# An antibody Fv against ribosomal protein bL9

The starting design is an antibody Fv set against a largely helical face of large ribosomal subunit protein bL9 from the Parcubacteria group. All structures and binding effects described here come from computation, not experiment.

Target: MKIILLQDIVGLGRKNDVKNVSDGYAQNFLIPRGMAVAATEVALKHLENKKAREENEKRIQQDLAIKVIKDLDGKSITIKTKADQRGGLFAGIHSQDIASELESQFRLVIDPKNIILKHPIKNLGEHTIDVKGAGKSARFTLVVEESE

Starting design: VH: DVQLQESGPSLVKPSQTLSLTCSVTGDSITRRGWSWIRKFPGNRLEYMGYVFSDGKTQYNPSLKSRISITRDTSKNQYYLDLNSVTTEDTATYYCANGRGDYWGQGTLVTVSA VL: DIVLTQSPATLSVTPGNSVSLSCRASQSVSSHLHWYQQKSHESPRLLIKFATYLESGIPSRFSGSGSGTDFTLSINSVETEDFGMYFCQQRFDEPYTFGGGTKLEIK

Computed backbone of the complex, before any changes:
Amino acid sequence: MKIILLQDIVGLGRKNDVKNVSDGYAQNFLIPRGMAVAATEVALKHLENKKAREENEKRIQQDLAIKVIKDLDGKSITIKTKADQRGGLFAGIHSQDIASELESQFRLVIDPKNIILKHPIKNLGEHTIDVKGAGKSARFTLVVEESE
Amino acid sequence: DVQLQESGPSLVKPSQTLSLTCSVTGDSITRRGWSWIRKFPGNRLEYMGYVFSDGKTQYNPSLKSRISITRDTSKNQYYLDLNSVTTEDTATYYCANGRGDYWGQGTLVTVSA
Amino acid sequence: DIVLTQSPATLSVTPGNSVSLSCRASQSVSSHLHWYQQKSHESPRLLIKFATYLESGIPSRFSGSGSGTDFTLSINSVETEDFGMYFCQQRFDEPYTFGGGTKLEIK
Repeated sequence: MKIILLQDIVGLGRKNDVKNVSDGYAQNFLIPRGMAVAATEVALKHLENKKAREENEKRIQQDLAIKVIKDLDGKSITIKTKADQRGGLFAGIHSQDIASELESQFRLVIDPKNIILKHPIKNLGEHTIDVKGAGKSARFTLVVEESE
Repeated sequence: DVQLQESGPSLVKPSQTLSLTCSVTGDSITRRGWSWIRKFPGNRLEYMGYVFSDGKTQYNPSLKSRISITRDTSKNQYYLDLNSVTTEDTATYYCANGRGDYWGQGTLVTVSA
Repeated sequence: DIVLTQSPATLSVTPGNSVSLSCRASQSVSSHLHWYQQKSHESPRLLIKFATYLESGIPSRFSGSGSGTDFTLSINSVETEDFGMYFCQQRFDEPYTFGGGTKLEIK
């Protein structure tokens, strides 16, 4: 019988795959354990609708990334934070902190995943920040200043 | 350590203007955005409006021309004015920074005849 | 306005058990969904930003997942200090909106 997997199953397939298995395996093992459902016409339609919604969400995220990358390229933002006497930050600045500042200062809707940091920023001064998404990239300057 | 504190009247009569002050310490109000949020009886939160670092404002359309958010950079304070209040404006009022990680303690304002 | 629907409205749990709280948006908010906790007589406290990023100082038993319209706040091994209200907030499109909240209470 045809089934839709509700989870990844080693040797069988990935979540949301449509597979043909023996009726006994489906009805006595997979379905009772919540690992699959029968691939009825209704279930297949729901799966198709789910896949369509996921693809639309991906498109929305790509369009947002393109717009933000265009708006951000070459810009400078300032974050004020506490630092020690040598200019070291007591807490590192992560991509989600930068995304929060871009949102709060400029109303830019950017996913932290699109802000590329190998390591948290740990010092005062100017930092070049890479932004990537939807096959595009930009750079902007983050200025980290000591708060009063 | 950023701190925010609301101050103002706890009782306002219908048709009057509700005026609140948020005092900010530990950060400059010109470097960030700042918001007003209220919580109605029954635990419903409403975002009221926002003042950007450059002084521009954005308001919830449901409050339209009744709301004004201003600031005094020399005092490091920002303000809420809500005109023509009714009993439906009874709520706990909060100031918060734009990131939402710092909030004032809240002040209950009752609108009653 | 983007409507955020939280479910359940009330969740009773025995300390030590795990729970999940749902937040559904009327349209996509991408990853721009934030979670707050509010205990009695306290101000809201930011728990999770951008759906999945744990705020500094929040215990690791809290986690968030989701993107688009469906979001979940999970608390692994609930502690007595976790009781209170939980709100989701979207900052994708104006006006910013909050969900109706989930009350987490002791069973």

Numbering is sequential along each chain. H: and L: mark the antibody's heavy and light chains; unprefixed residues belong to the target.

The light chain covers Gln96 to Glu103 and Val109 to Pro112, while the heavy chain reaches Ser104, Arg107 and the strand carrying Thr78 and Lys80. Each step mutates the incumbent, the best design so far, and is compared with it.

## Step 1: L:F50S

L:Phe50 in CDR-L2 rests on Ala99, Ser100 and Pro112. Serine here is predicted to destabilize the complex severely, and the starting design stays. No reliable pose emerges, probably because so small a side chain cannot cover this patch.

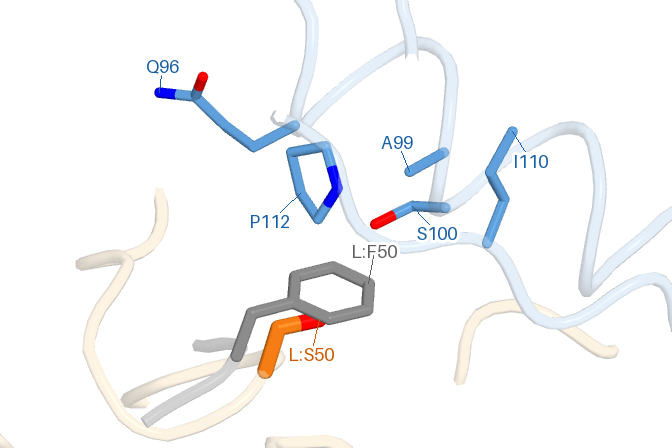
L:F50S near Ala99, Ser100 and Pro112, with the old side chain gray, the new one orange and target residues blue. Here and below, any dashes link polar atoms that lie close in one sampled model; a bond that most other predictions lack is treated as absent in the text.

## Step 2: L:Y96F

L:Tyr96 in CDR-L3 lies against Arg107 and hydrogen-bonds to it. Predicted binding is essentially unchanged, and the mutation is not kept. Phenylalanine only grazes Glu103, suggesting that the tyrosine's hold on Arg107 is dispensable.

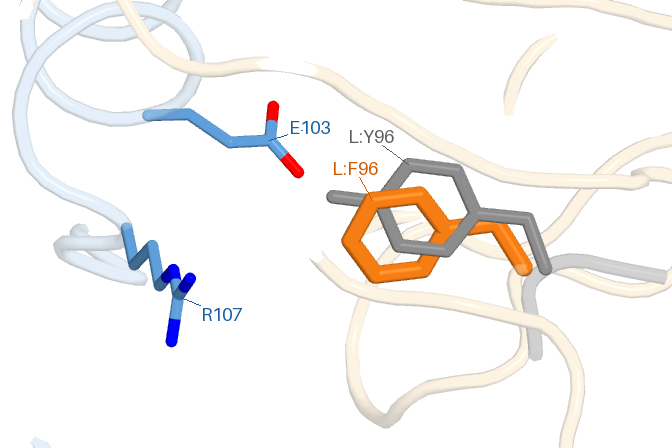
L:Y96F with Glu103 and Arg107.

## Step 3: H:R31Y + H:F52S + L:H32W + L:F50Y

H:Arg31 touches Thr78 and Lys80 and pairs with Glu145, while H:Phe52 leans on Arg107. L:His32 meets Val109 and Ile110, and L:Phe50 covers Ala99, Ser100 and Pro112. The variant ranks far worse and is discarded. It has no dependable pose, and the four mutations' effects cannot be separated.

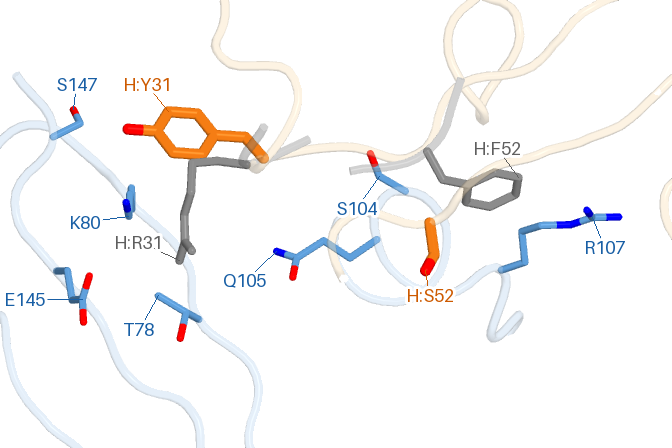
H:R31Y + H:F52S with Thr78, Lys80, Arg107 and Glu145.

## Step 4: L:Y53L

L:Tyr53 in CDR-L2 spans Gln96 and Pro112. With leucine, the Fv is much less likely to bind, by the model, so tyrosine stays. The pose becomes uncertain; a shorter, branched side chain may be a poor substitute for a flat ring against proline.

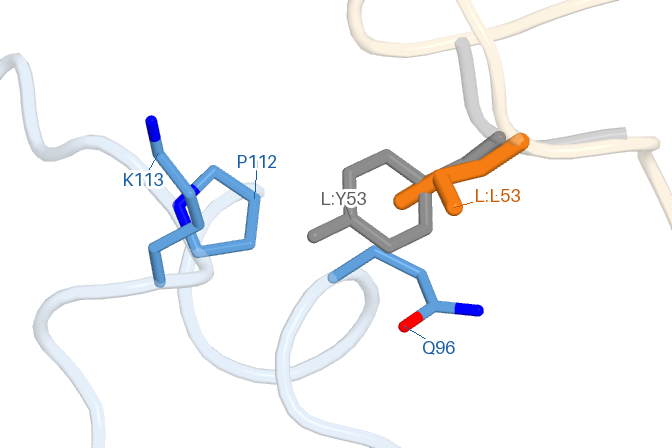
L:Y53L with Gln96, Pro112 and Lys113.

## Step 5: H:R32E

H:Arg32 in CDR-H1 forms a salt bridge with Glu101. On reversing its charge, the modelled interface improves, and this variant becomes the incumbent.

H:Glu32 hydrogen-bonds to Ser104, and the H:Arg31 backbone bonds to Gln105. H:Arg99 gives up its salt bridge with Asp97 and settles against Glu101. The new hydrogen bonds may outweigh the lost ion pairs, which are often worth little when exposed to water.

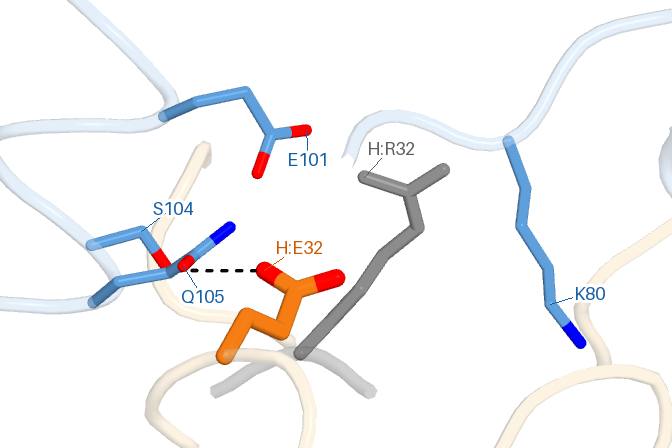
H:R32E with Glu101, Ser104 and Gln105.

## Step 6: H:D27E + L:S28R + L:S30A + L:F50W

H:Asp27 pairs with Lys80, and L:Ser28 hydrogen-bonds to Glu57. L:Ser30 skims Glu57, Gln61, Leu64 and Asp111, while L:Phe50 sits on Ala99, Ser100 and Pro112. Predicted binding is sharply reduced, and the set is dropped. No credible pose remains. Tryptophan or arginine might crowd its site, but neither is tested alone.

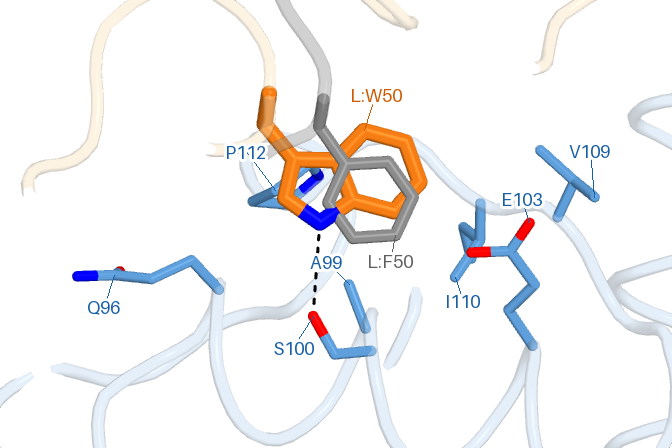
L:F50W with Ala99, Ser100, Glu103 and Pro112.

## Step 7: H:G33S

H:Gly33 in CDR-H1 hydrogen-bonds to Ser104 through its backbone. The variant ranks about level, leaving the incumbent in place. Serine keeps those bonds, as expected for main-chain contacts. H:Glu32 gains packing on Ser104, and H:Phe52 on Gln105 and Phe106, perhaps offset by lost hydrogen bonds from H:Arg31 and H:Tyr50.

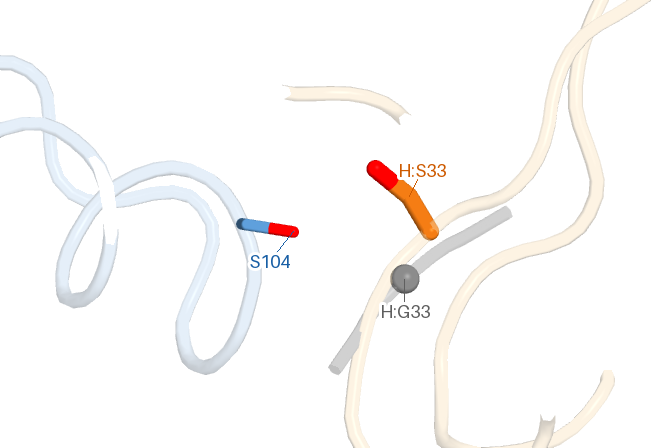
H:G33S with Ser104.

## Step 8: L:S30L

L:Ser30 in CDR-L1 makes only glancing contact with Glu57, Gln61, Leu64 and Asp111. Leucine leaves predicted binding much the same and is not adopted at this step. It nestles against Ile60 and Gln61, and L:Ser28 draws against Glu57, but added packing at this edge apparently contributes little.

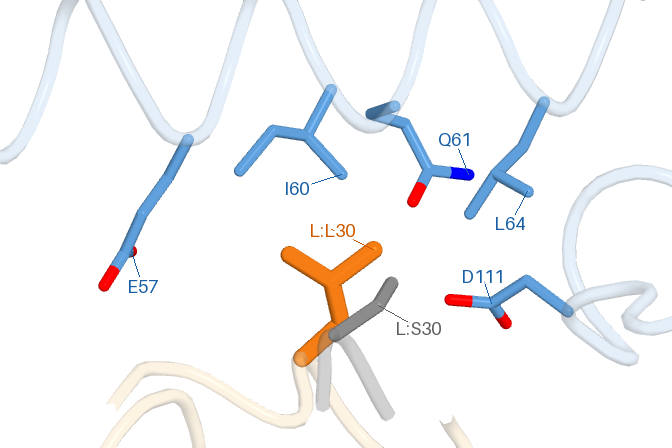
L:S30L with Glu57, Ile60, Gln61 and Leu64.

## Step 9: L:K49S

The framework residue L:Lys49 lies along Gln96 and forms a salt bridge with Asp97. The modelled interface deteriorates badly with serine, so lysine is retained. The Fv finds no settled pose, plausibly because serine has neither the reach nor the charge for these partners.

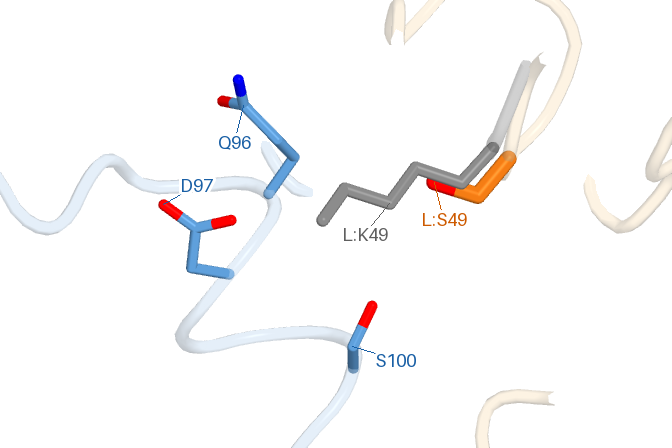
L:K49S, laid onto the earlier design's pose, with Gln96, Asp97 and Ser100.

## Step 10: L:F50Y

Tyrosine adds a hydroxyl to the L:Phe50 ring that covers Ala99, Ser100 and Pro112. The modelled interface holds steady, and the incumbent stands.

L:Tyr50 preserves the packing and hydrogen-bonds to Glu103 and the backbone of Ala99 and Ser100, while H:Arg31 loses its bond to Gln105. The ring seems to matter more than the extra bonds. This also suggests that L:F50Y alone does not explain step 3.

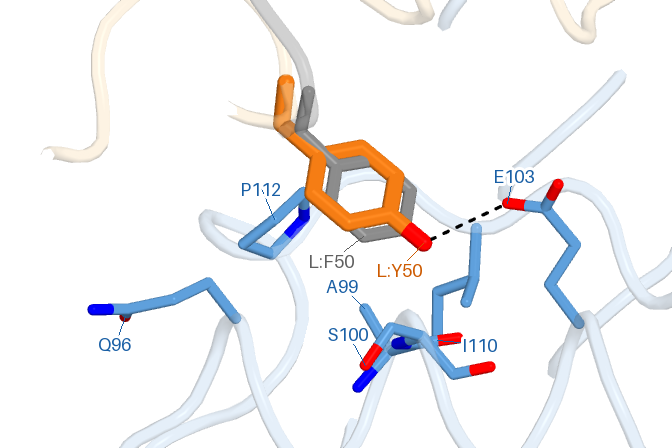
L:F50Y with Ala99, Ser100, Glu103 and Pro112.

## Step 11: H:G33N + H:S53P + H:K56S + L:S30L

H:Gly33 bonds to Ser104, and H:Ser53 in CDR-H2 to the Gln105 backbone. H:Lys56 has no persistent partner, and L:Ser30 brushes the helix around Gln61. Together the mutations are predicted to stabilize the complex, and all four enter the incumbent.

H:Asn33 keeps the backbone bonds, H:Pro53 only grazes Ser104 and Gln105, and H:Ser56 hydrogen-bonds to Arg107. L:Leu30 rests on Glu57 and Gln61. H:Arg31 leaves Lys80 and Gln105 and bonds to the Thr78 backbone. Less positive charge near Arg107 and Lys80 may help, but no single mutation can be credited, and L:S30L alone was neutral.

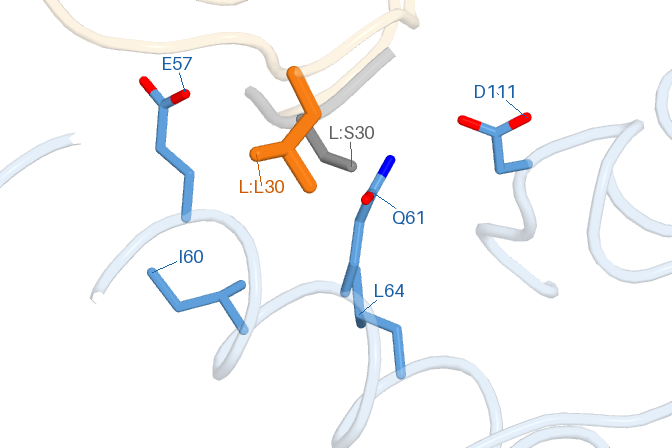
L:S30L with Glu57, Ile60, Gln61 and Leu64.

## Step 12: L:H32F

L:His32 in CDR-L1 sits against Val109 and Ile110. This variant ranks much worse and is set aside. The Fv adopts a different pose, with L:Phe32 on Asp63, Leu64 and Lys67. Despite its nonpolar neighbors, the original site may need histidine's smaller, polar ring.

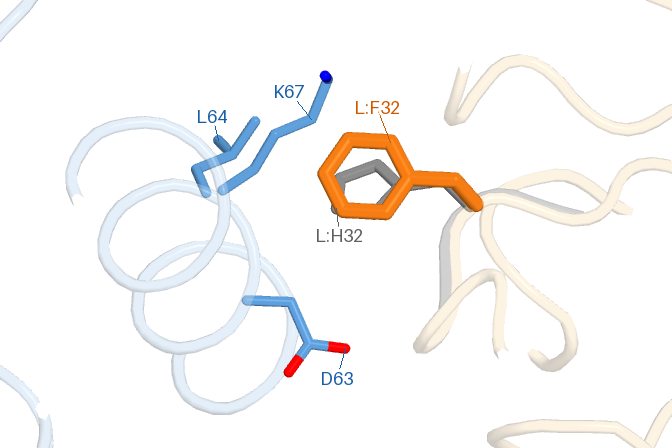
L:H32F, with the old binder laid onto the new pose, beside Asp63, Leu64 and Lys67.

## Step 13: H:R99K

H:Arg99 in CDR-H3 lies on Ser100 and Glu101, forming a salt bridge with the latter. By the model, the lysine variant is about as likely to bind, and arginine stays. Lysine reproduces these contacts, so either long, positive side chain appears to serve.

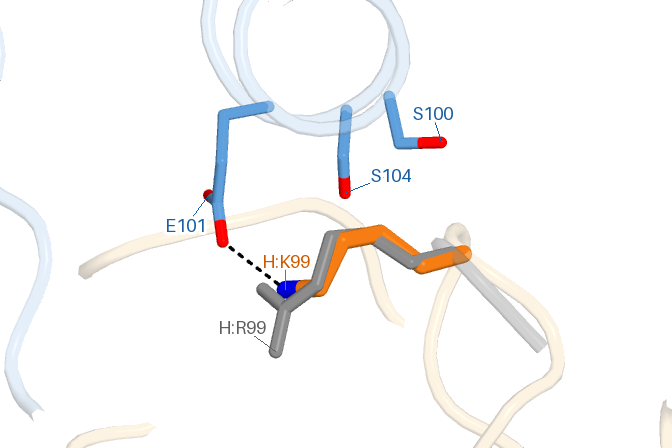
H:R99K with Ser100, Glu101 and Ser104.

## Step 14: H:Y50K + H:P53D + H:G98A + L:Y53P

H:Tyr50 lightly touches Arg107, H:Pro53 grazes Ser104 and Gln105, and H:Gly98 skims Ser104. L:Tyr53 bridges Gln96 and Pro112. The combination is predicted to destabilize the complex strongly and is not kept.

H:Lys50 gains a salt bridge with Glu103, H:Asp53 has no lasting contact, and H:Ala98 still skims Ser104. L:Pro53 keeps Gln96 but loses Pro112, while H:Glu32 releases Ser104 and H:Arg31 loses its Thr78 bond. Removing the L:Tyr53 ring is a plausible cause, given step 4, though it is not isolated here.

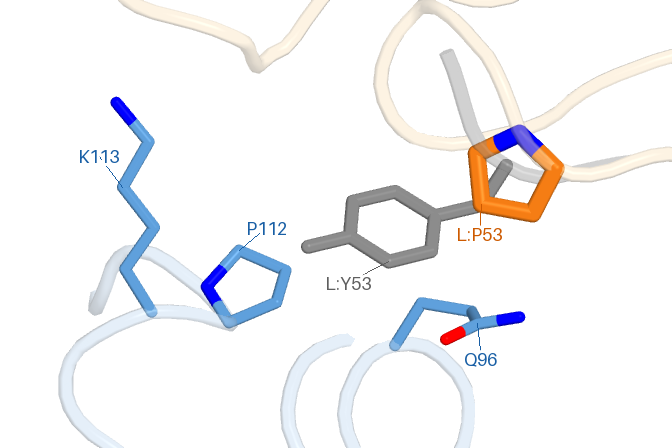
L:Y53P with Gln96, Pro112 and Lys113.

## The final design

The best design is that of step 11, carrying H:R32E + H:G33N + H:S53P + H:K56S + L:S30L. It ranks better than the start, and its interface is modelled with confidence.

Final design: VH: DVQLQESGPSLVKPSQTLSLTCSVTGDSITRENWSWIRKFPGNRLEYMGYVFPDGSTQYNPSLKSRISITRDTSKNQYYLDLNSVTTEDTATYYCANGRGDYWGQGTLVTVSA VL: DIVLTQSPATLSVTPGNSVSLSCRASQSVLSHLHWYQQKSHESPRLLIKFATYLESGIPSRFSGSGSGTDFTLSINSVETEDFGMYFCQQRFDEPYTFGGGTKLEIK

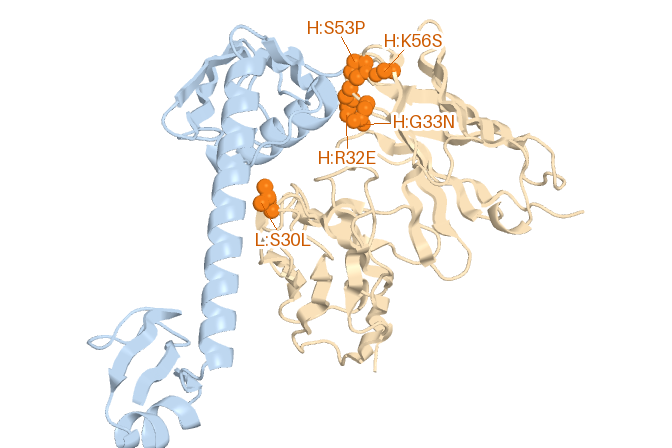
The final complex, with the target pale blue, the binder pale orange and side chains that differ from the start as orange spheres.

## What the target asks of a binder

The predictions favor a light-chain core with phenylalanine or tyrosine at L:50 over Ala99, Ser100 and Pro112, and tyrosine at L:53 across Gln96 and Pro112. They also favor lysine at L:49 for Asp97 and histidine at L:32 against Val109 and Ile110.

On the heavy chain, they favor glutamate over arginine at H:32, bonding to Ser104 alongside the H:33 backbone. Arginine or lysine at H:99 suits Glu101. H:Asn33, H:Pro53, H:Ser56 and L:Leu30 are supported only as a group, and L:96 tolerates losing its hydroxyl.

The predictions argue against serine at L:49 or L:50, leucine at L:53 and phenylalanine at L:32. Extra contacts do not guarantee better predicted binding, and every combination that alters this core ranks far worse.